Interviewer: The target is a Myb/SANT-like domain-containing protein from Brassica, possibly a single domain of it: MSVQQLVQQPGREHLPVLHPNPRPGHTTWFDKSSNGNSRSINNLMYSMLHTGYSKWSVIPREDRELWFRQFAQEFTWESGLTETVRQKFNEKAMDSYTKQINAWKTVWQKNKRPRYINGTVWEQLIVHWEKDDTAATS

The starting design is a 70-residue minibinder: DDDDYIELLEKMIEKNFKYKVKVVKLALEAIKEGGSEAIIGSYLYRIQTISEFIQQLIQNLQQAIEEKKQ

Backbone model:
């Protein structure tokens, strides 16, 4: 079932509603005042990450759509807005992922590791960073 | 973000269990009100999807705890 099909299903009236022009107490949107949205995106992405993708652009569309599908379990919107919501979700996820990869690289450069990163993700990221450093010196 | 990975997984598992309970309650209300098979089926699909996600999170948590022992 696609996210567009899911949003059209009955029985979603209890979910928080997203709208680009939010009304306080009724609808919300992807901005600083919607801290729950940003936290939900980060929590979904980092709890589901299974591969050490070195940057956002190499993350498969399937993985990003799976994350967006889980986001649609927490929020709803008017079905005509699905592509707008998907675009904004991807923008926020991309910003967060880029910042996180840079933070993890800094930890690696200090000869440390994050305590609770998925081990496979960490090893694969190290492989990428070692190649990047070699290429930069040439 | 300063949250550690184990805390993230624990929060996500707890949140999704609470979410599953809420959807189960909605399914029960729909059944009692004579809801259509489409409405009830929508809730059952969501319950199954939440359960699969929780199972994956529990597996990730178990792996993270094992790695910490090393």
């Amino acid at each position: 079932m696609s996210v567009q099909q899911l949003v059209q299903q009955p029985g979603r009236e209890h979910l928080p509603v997203l709208h680009p022009n939010p009304r306080p107490g009724h609808t919300t949107w992807f901005d600083k005042s919607s801290n729950g949205n940003s936290r939900s995106i980060n929590n979904l992405m980092y709890s589901m990450l299974h591969t050490g993708y070195s940057k956002w652009s190499v993350i498969p569309r399937e993985d990003r759509e799976l994350w967006f599908r889980q986001f649609a379990q927490e929020f709803t919107w008017e079905s005509g807005l699905t592509e707008t919501v998907r675009q904004k979700f991807n923008e926020k996820a991309m910003d967060s992922y880029t910042k996180q990869i840079n933070a993890w690289k800094t930890v690696w450069q200090k000869n440390k590791r994050p305590r609770y990163i998925n081990g496979t993700v960490w090893e694969q990221l190290i492989v990428h960073w070692e190649k990047d450093d070699t290429a930069a010196t040439s | 973000d300063d949250d550690d990975y184990i805390e993230l997984l624990e929060k996500m598992i707890e949140k999704n269990f609470k979410y599953k309970v809420k959807v189960v309650k909605l399914a029960l209300e729909a059944i009692k009100e004579g809801g259509s098979e489409a409405i009830i089926g929508s809730y059952l699909y969501r319950i199954q999807t939440i359960s699969e996600f929780i199972q994956q999170l529990i597996q990730n948590l178990q792996q993270a705890i094992e790695e910490k022992k090393q």

Where do they meet?

Designer: The binder's first helix lies against target Asn43 to Ser47, Tyr116 and Glu74. Its second runs from the target loop around Gly11 to target Met48. All structures and binding effects here are inferred by computation, not measured. Each trial is compared with the parent, the best design so far.

Interviewer: Binder Lys22 rests against target His14. Does changing lysine 22 to arginine make a stronger or weaker binder?

Designer: Neither; predicted binding is comparable, so the parent stays. Arginine also lies against target His14, and one long, positive side chain seems as serviceable as the other.

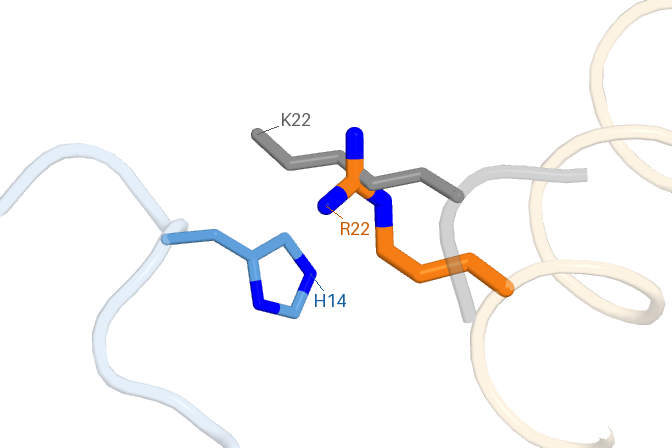
Lysine 22 to arginine beside target His14, with the old side chain gray, the new one orange and the target blue. These views use one predicted model apiece and draw its polar contacts as dashes; a bond that most other predictions lack is treated as absent in the text.

Interviewer: Binder Thr49 only grazes target Gln70 and Gln73. Does threonine 49 to isoleucine strengthen binding?

Designer: Yes, predicted binding strengthens, and this becomes the parent. Isoleucine reaches target Arg69. A larger, nonpolar side chain probably suits the carbon stretches of the long polar residues there.

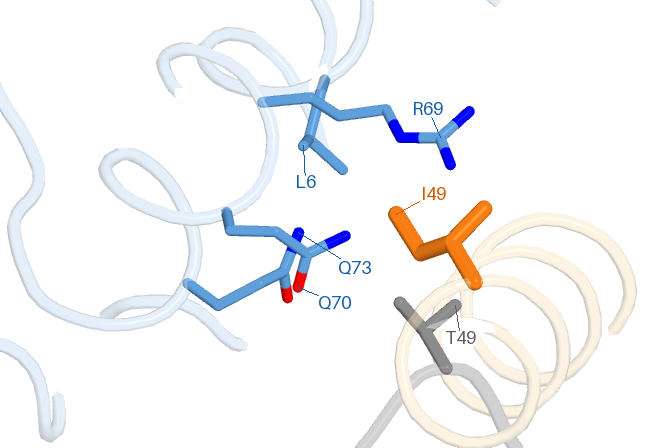
Threonine 49 to isoleucine, with target Leu6, Arg69, Gln70 and Gln73.

Interviewer: Binder Asp1 has no lasting contact with the target. What happens with aspartate 1 to glycine?

Designer: Predicted binding stays level, so the substitution is not kept. Glycine makes a backbone hydrogen bond with target Pro114, but a bond at a mobile chain end may be worth little.

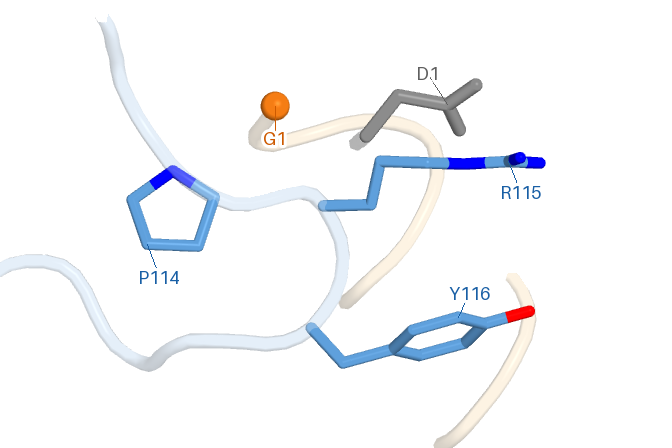
Aspartate 1 to glycine, with target Pro114, Arg115 and Tyr116.

Interviewer: Binder Leu9 sits against target Ser47. Does the leucine 9 to histidine variant bind less well than the parent?

Designer: No, it is predicted to bind about as well, and leucine stays. Histidine still touches target Ser47 and adds a hydrogen bond to its backbone, while binder Tyr5 loses its bond to target Asn118. The gain and loss may cancel.

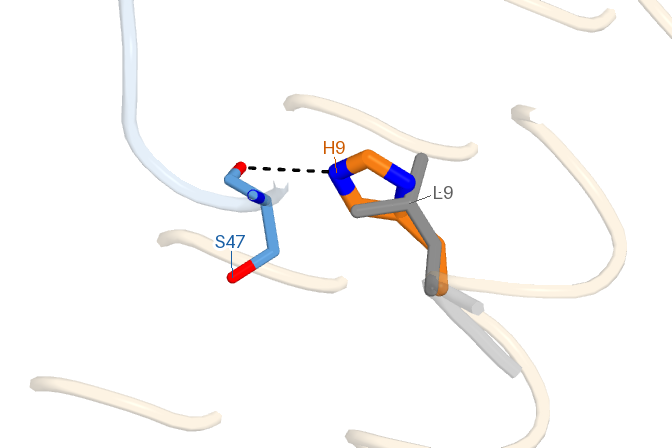
Leucine 9 to histidine beside target Ser47.

Interviewer: Now take glutamate 10 to lysine, phenylalanine 53 to glycine and glutamine 56 to isoleucine together. Of the old residues, only Phe53 has steady contacts, with target Leu44, Met48 and Gln70. Stronger or weaker?

Designer: Far stronger in the prediction, and all three pass into the new parent. Binder Ile56 meets target Met48 and Leu66, Gly53 just brushes the target, and Lys10 stays clear. The backbone of binder Ile49 gains a hydrogen bond to target Gln70. Removing the ring may let the helix settle closer while isoleucine supplies nonpolar contact, but no substitution can be credited alone.

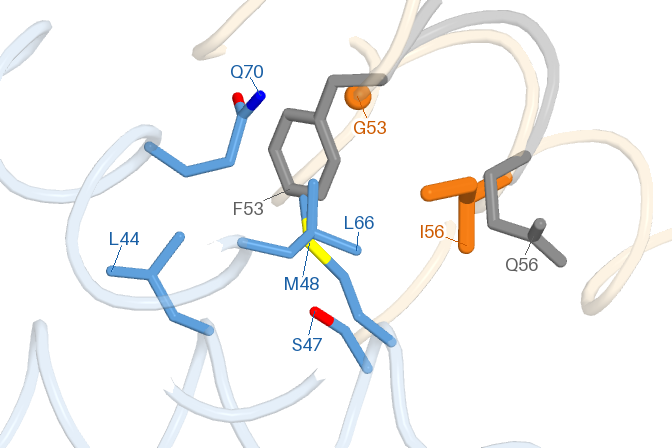
Phenylalanine 53 to glycine and glutamine 56 to isoleucine, with target Leu44, Met48, Leu66 and Gln70.

Interviewer: Back at binder Leu9, against target Ser47, does leucine 9 to phenylalanine strengthen binding?

Designer: No, modelled binding gets far weaker, so leucine stays. The ring still touches target Ser47, but binder Tyr5 loses its packing against target Asn118. Since histidine is tolerated on an earlier parent, the trouble may be this ring's greater bulk.

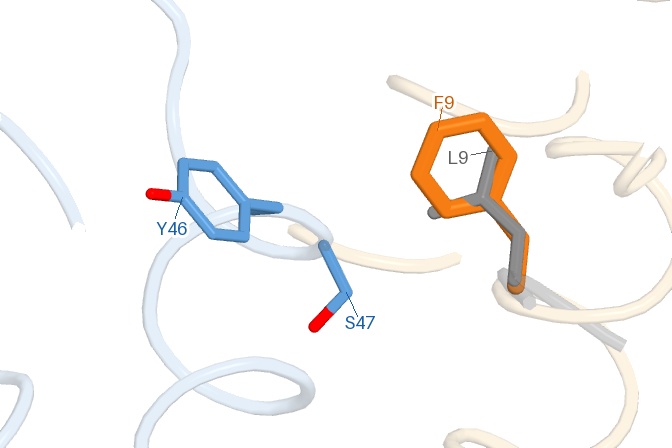
Leucine 9 to phenylalanine, with target Tyr46 and Ser47.

Interviewer: Binder Met12 nestles among target Asn43, Leu44 and Ser47. What happens with methionine 12 to arginine?

Designer: Predicted binding deteriorates sharply, and methionine stays. Arginine hydrogen-bonds to target Ser47 and forms a salt bridge with target Glu74, but binder Tyr19 loses that glutamate and binder Leu57 loses target Met48. Partly burying a charge probably costs more than the new bonds repay.

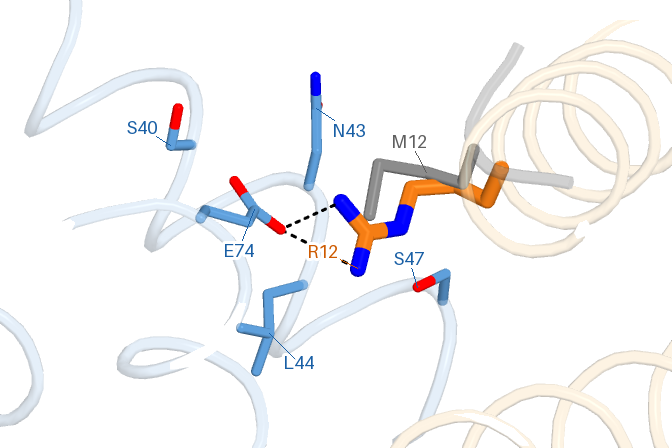
Methionine 12 to arginine, with target Asn43, Leu44, Ser47 and Glu74.

Interviewer: Binder Leu26 only skims target Gly11 and His14. Does the leucine 26 to lysine variant bind less well?

Designer: Yes, less well by prediction, so it is dropped. Lysine makes equally faint contact, and binder Lys22 loses target His14. Leucine may help hold this part of the binder in shape, though its own target contacts explain little.

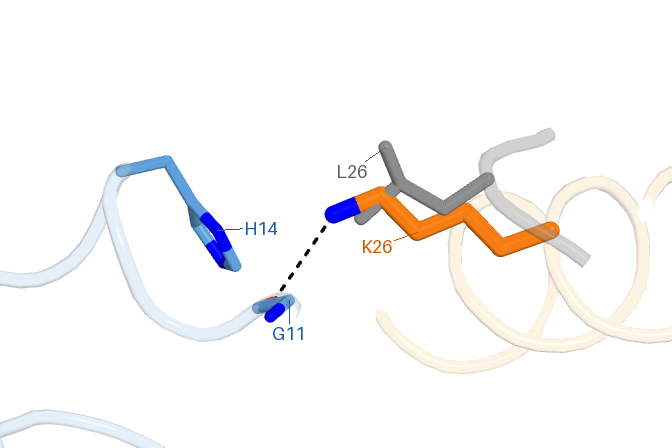
Leucine 26 to lysine, with target Gly11 and His14.

Interviewer: Consider aspartate 1 to glycine with leucine 57 to isoleucine. Binder Asp1 now grazes target Arg115, and Leu57 lies on target Ser47 and Met48. Is the result stronger or weaker?

Designer: Stronger, as computed, and both are carried forward. Glycine has no steady contact, and isoleucine keeps leucine's partners. Because the glycine substitution alone is neutral on an earlier parent, isoleucine is the likelier cause, perhaps through a better-fitting branched shape.

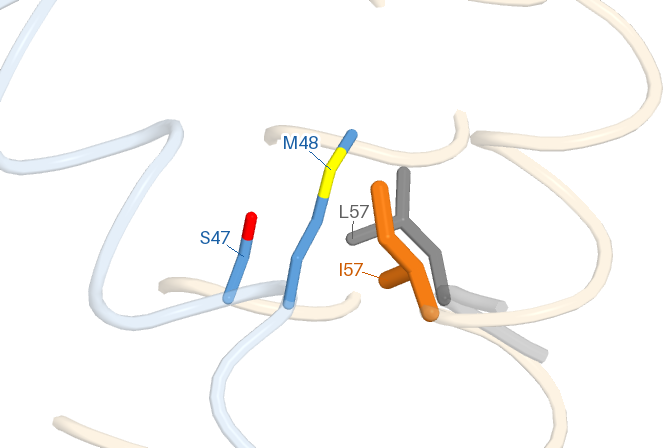
Leucine 57 to isoleucine, with target Ser47 and Met48.

Interviewer: Binder Gly1 is free, Lys15 forms a salt bridge with target Glu74, and Asn60 hydrogen-bonds to the backbone of target Ser47 and Leu49. Do glycine 1 to isoleucine, lysine 15 to tyrosine and asparagine 60 to leucine strengthen binding?

Designer: No, predicted binding weakens, and the parent stands. Isoleucine stays free, tyrosine hydrogen-bonds to target Glu74, and leucine touches target Met48 and His50. Losing either the charge pair or the backbone bonds could be responsible; this trial cannot separate the substitutions.

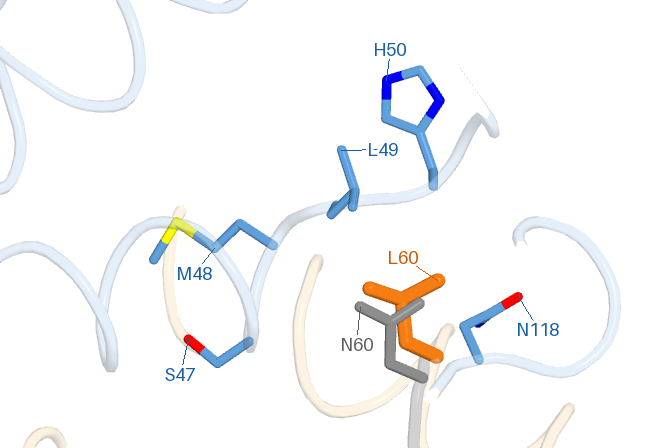
Asparagine 60 to leucine, with target Ser47, Met48, Leu49 and His50.

Interviewer: With binder Leu26 still at the fringe of target Gly11 and His14, what does leucine 26 to glutamine do?

Designer: Binding is expected to deteriorate, so leucine remains. Glutamine does gain a hydrogen bond to the backbone of target Gly11. Both polar replacements fare worse, which suggests that leucine's nonpolar character matters, although the contacts do not show why.

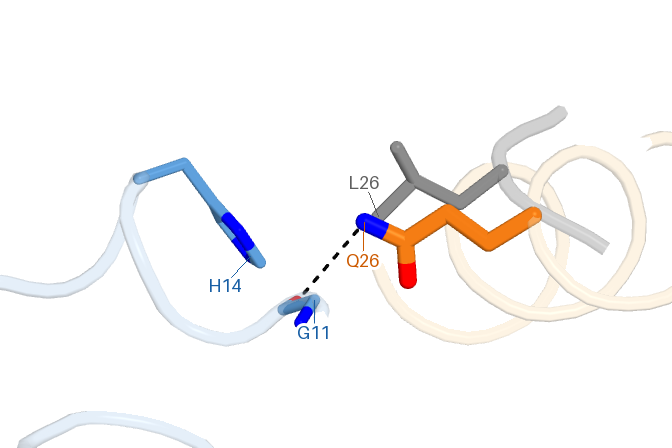
Leucine 26 to glutamine, with target Gly11 and His14.

Interviewer: Binder Ile57 covers target Ser47 and Met48, and Asn60 bonds to the target backbone nearby. Does a variant with isoleucine 57 to leucine and asparagine 60 to phenylalanine bind less well?

Designer: Yes, far less well in the prediction, and neither is kept. Leucine retains the same partners, while phenylalanine leans on target Met48 and His50 but cannot make asparagine's hydrogen bonds. That loss may compound the reversal of an apparently helpful substitution at 57.

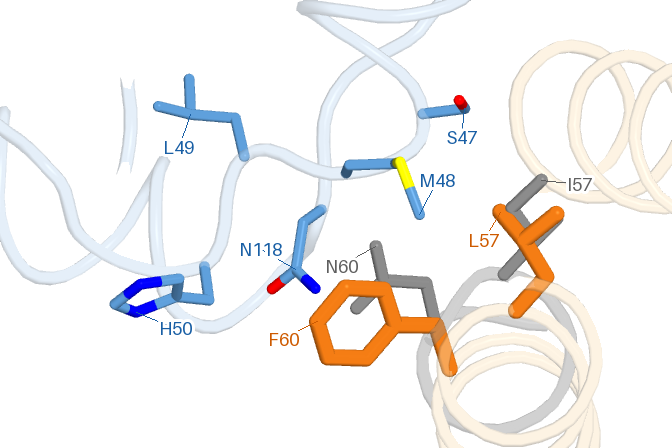
Asparagine 60 to phenylalanine and isoleucine 57 to leucine, with target Ser47, Met48, Leu49 and His50.

Interviewer: Binder Ile49 touches target Arg69 and Gln73, and binder Glu67 forms a salt bridge with target Arg113. Would isoleucine 49 to valine with glutamate 67 to tyrosine be stronger or weaker?

Designer: Neither; computed binding is comparable, and the parent is unchanged. Valine preserves isoleucine's contacts, and tyrosine lies against target Arg113 and Gly119. A smaller branched residue seems adequate, and the ring's packing may offset the lost salt bridge.

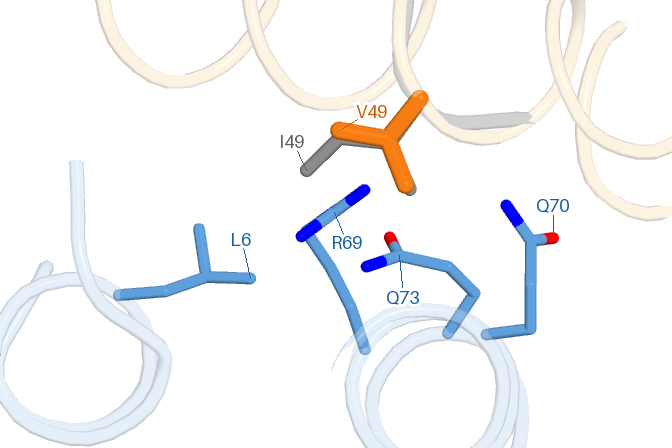
Isoleucine 49 to valine, with target Leu6, Arg69, Gln70 and Gln73.

Interviewer: Binder Arg46 touches target Leu6 and hydrogen-bonds to target His14 and the Gly11 backbone, but sits near the like charge of target Arg12. Does arginine 46 to tyrosine strengthen binding?

Designer: No, predicted binding gets much weaker, so arginine stays. Tyrosine keeps target Leu6 and bonds to target Arg12, but the original hydrogen bonds vanish, and binder Ser42 and Tyr43 lose contact with that loop. Arginine's anchoring apparently outweighs any repulsion.

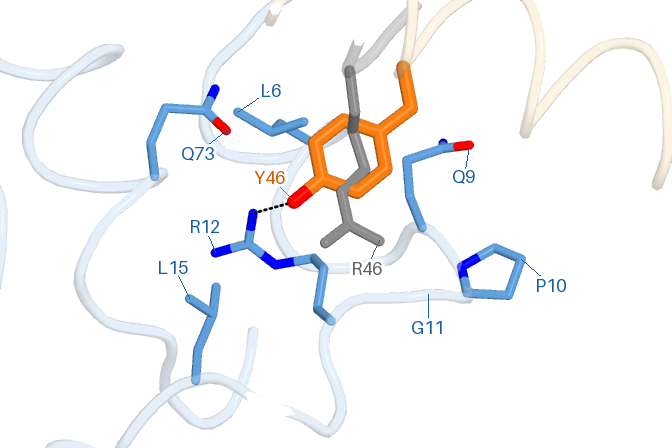
Arginine 46 to tyrosine, with target Leu6, Gln9, Gly11 and Arg12.

Interviewer: Binder Tyr5 lies along target Tyr116, Ile117 and Asn118, while binder Ile49 and Ile50 both touch target Gln73. What happens with tyrosine 5 to arginine, isoleucine 49 to leucine and isoleucine 50 to asparagine?

Designer: Modelled binding falls steeply, and none is kept. Arginine bonds to the backbone of target Tyr46 but gives up target Ile117 and Asn118. Leucine adds target Leu6, and asparagine hydrogen-bonds to target Gln73. Binder Leu8 also loses target Tyr46 and Ser47. Trading packing for polar bonds is a plausible cause, though no substitution is isolated.

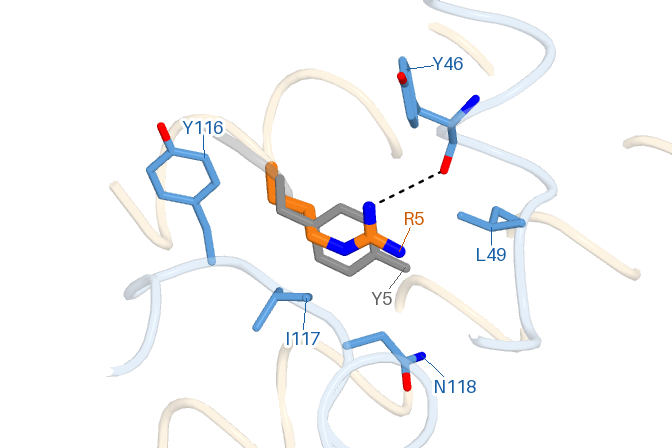
Tyrosine 5 to arginine, with target Tyr46, Tyr116, Ile117 and Asn118.

Interviewer: Binder Tyr43 rests on target Gly11, and binder Gly53 scarcely reaches target Met48 and Gln70. Does tyrosine 43 to leucine with glycine 53 to arginine give poorer binding?

Designer: Yes, far poorer as predicted, so the parent stays. Leucine keeps target Gly11. Arginine reaches target Leu44 and Met48 and bonds with target Gln70 and Glu74, yet binder Leu8 loses target Asn43, Tyr46 and Ser47. Bulk at 53 may wedge the proteins apart, consistent with the earlier gain when phenylalanine goes, but both trials include other substitutions.

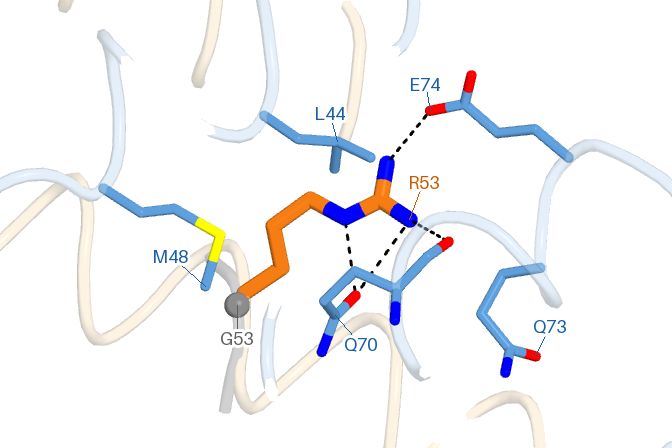
Glycine 53 to arginine, with target Leu44, Met48, Gln70 and Glu74.

Interviewer: Which design comes out best overall?

Designer: The current parent, which differs from the start by Gly1, Lys10, Ile49, Gly53, Ile56 and Ile57. It is predicted to bind far better, with a confidently modelled interface. Its sequence is: GDDDYIELLKKMIEKNFKYKVKVVKLALEAIKEGGSEAIIGSYLYRIQIISEGIQIIIQNLQQAIEEKKQ

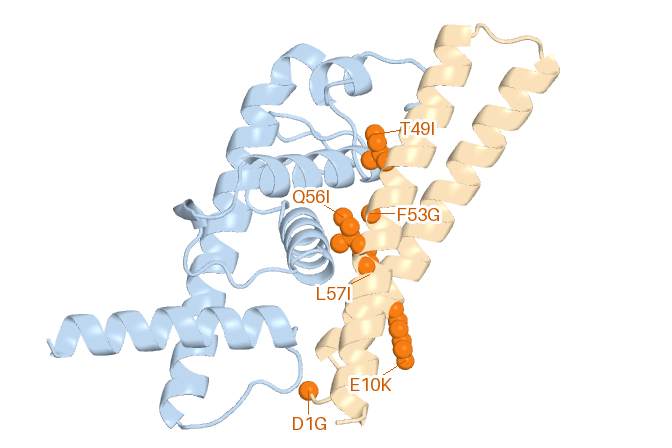
The final complex, with the target pale blue, the binder pale orange and the side chains that differ from the start as orange spheres.

Interviewer: What does this target want from a binder?

Designer: The predictions favor branched nonpolar side chains along the second helix: isoleucine, or probably valine, at 49 against target Arg69 and Gln73, and isoleucines at 56 and 57 around target Met48. They also favor glycine at 53, though the evidence for 53 and 56 comes from combined substitutions. On either side, they favor keeping binder Arg46 and probably Asn60, which hydrogen-bond to the target's backbone.

On the first helix, they favor Met12 against target Leu44, leucine or histidine at 9, leucine at 26 and, less certainly, Tyr5 along the target's Tyr116 loop. Positions 1, 22 and 67 appear more forgiving. They argue against phenylalanine at 9, arginine at 12, polar residues at 26 and probably bulk at 53. A new hydrogen bond or salt bridge is seldom predicted to pay here when it displaces existing packing.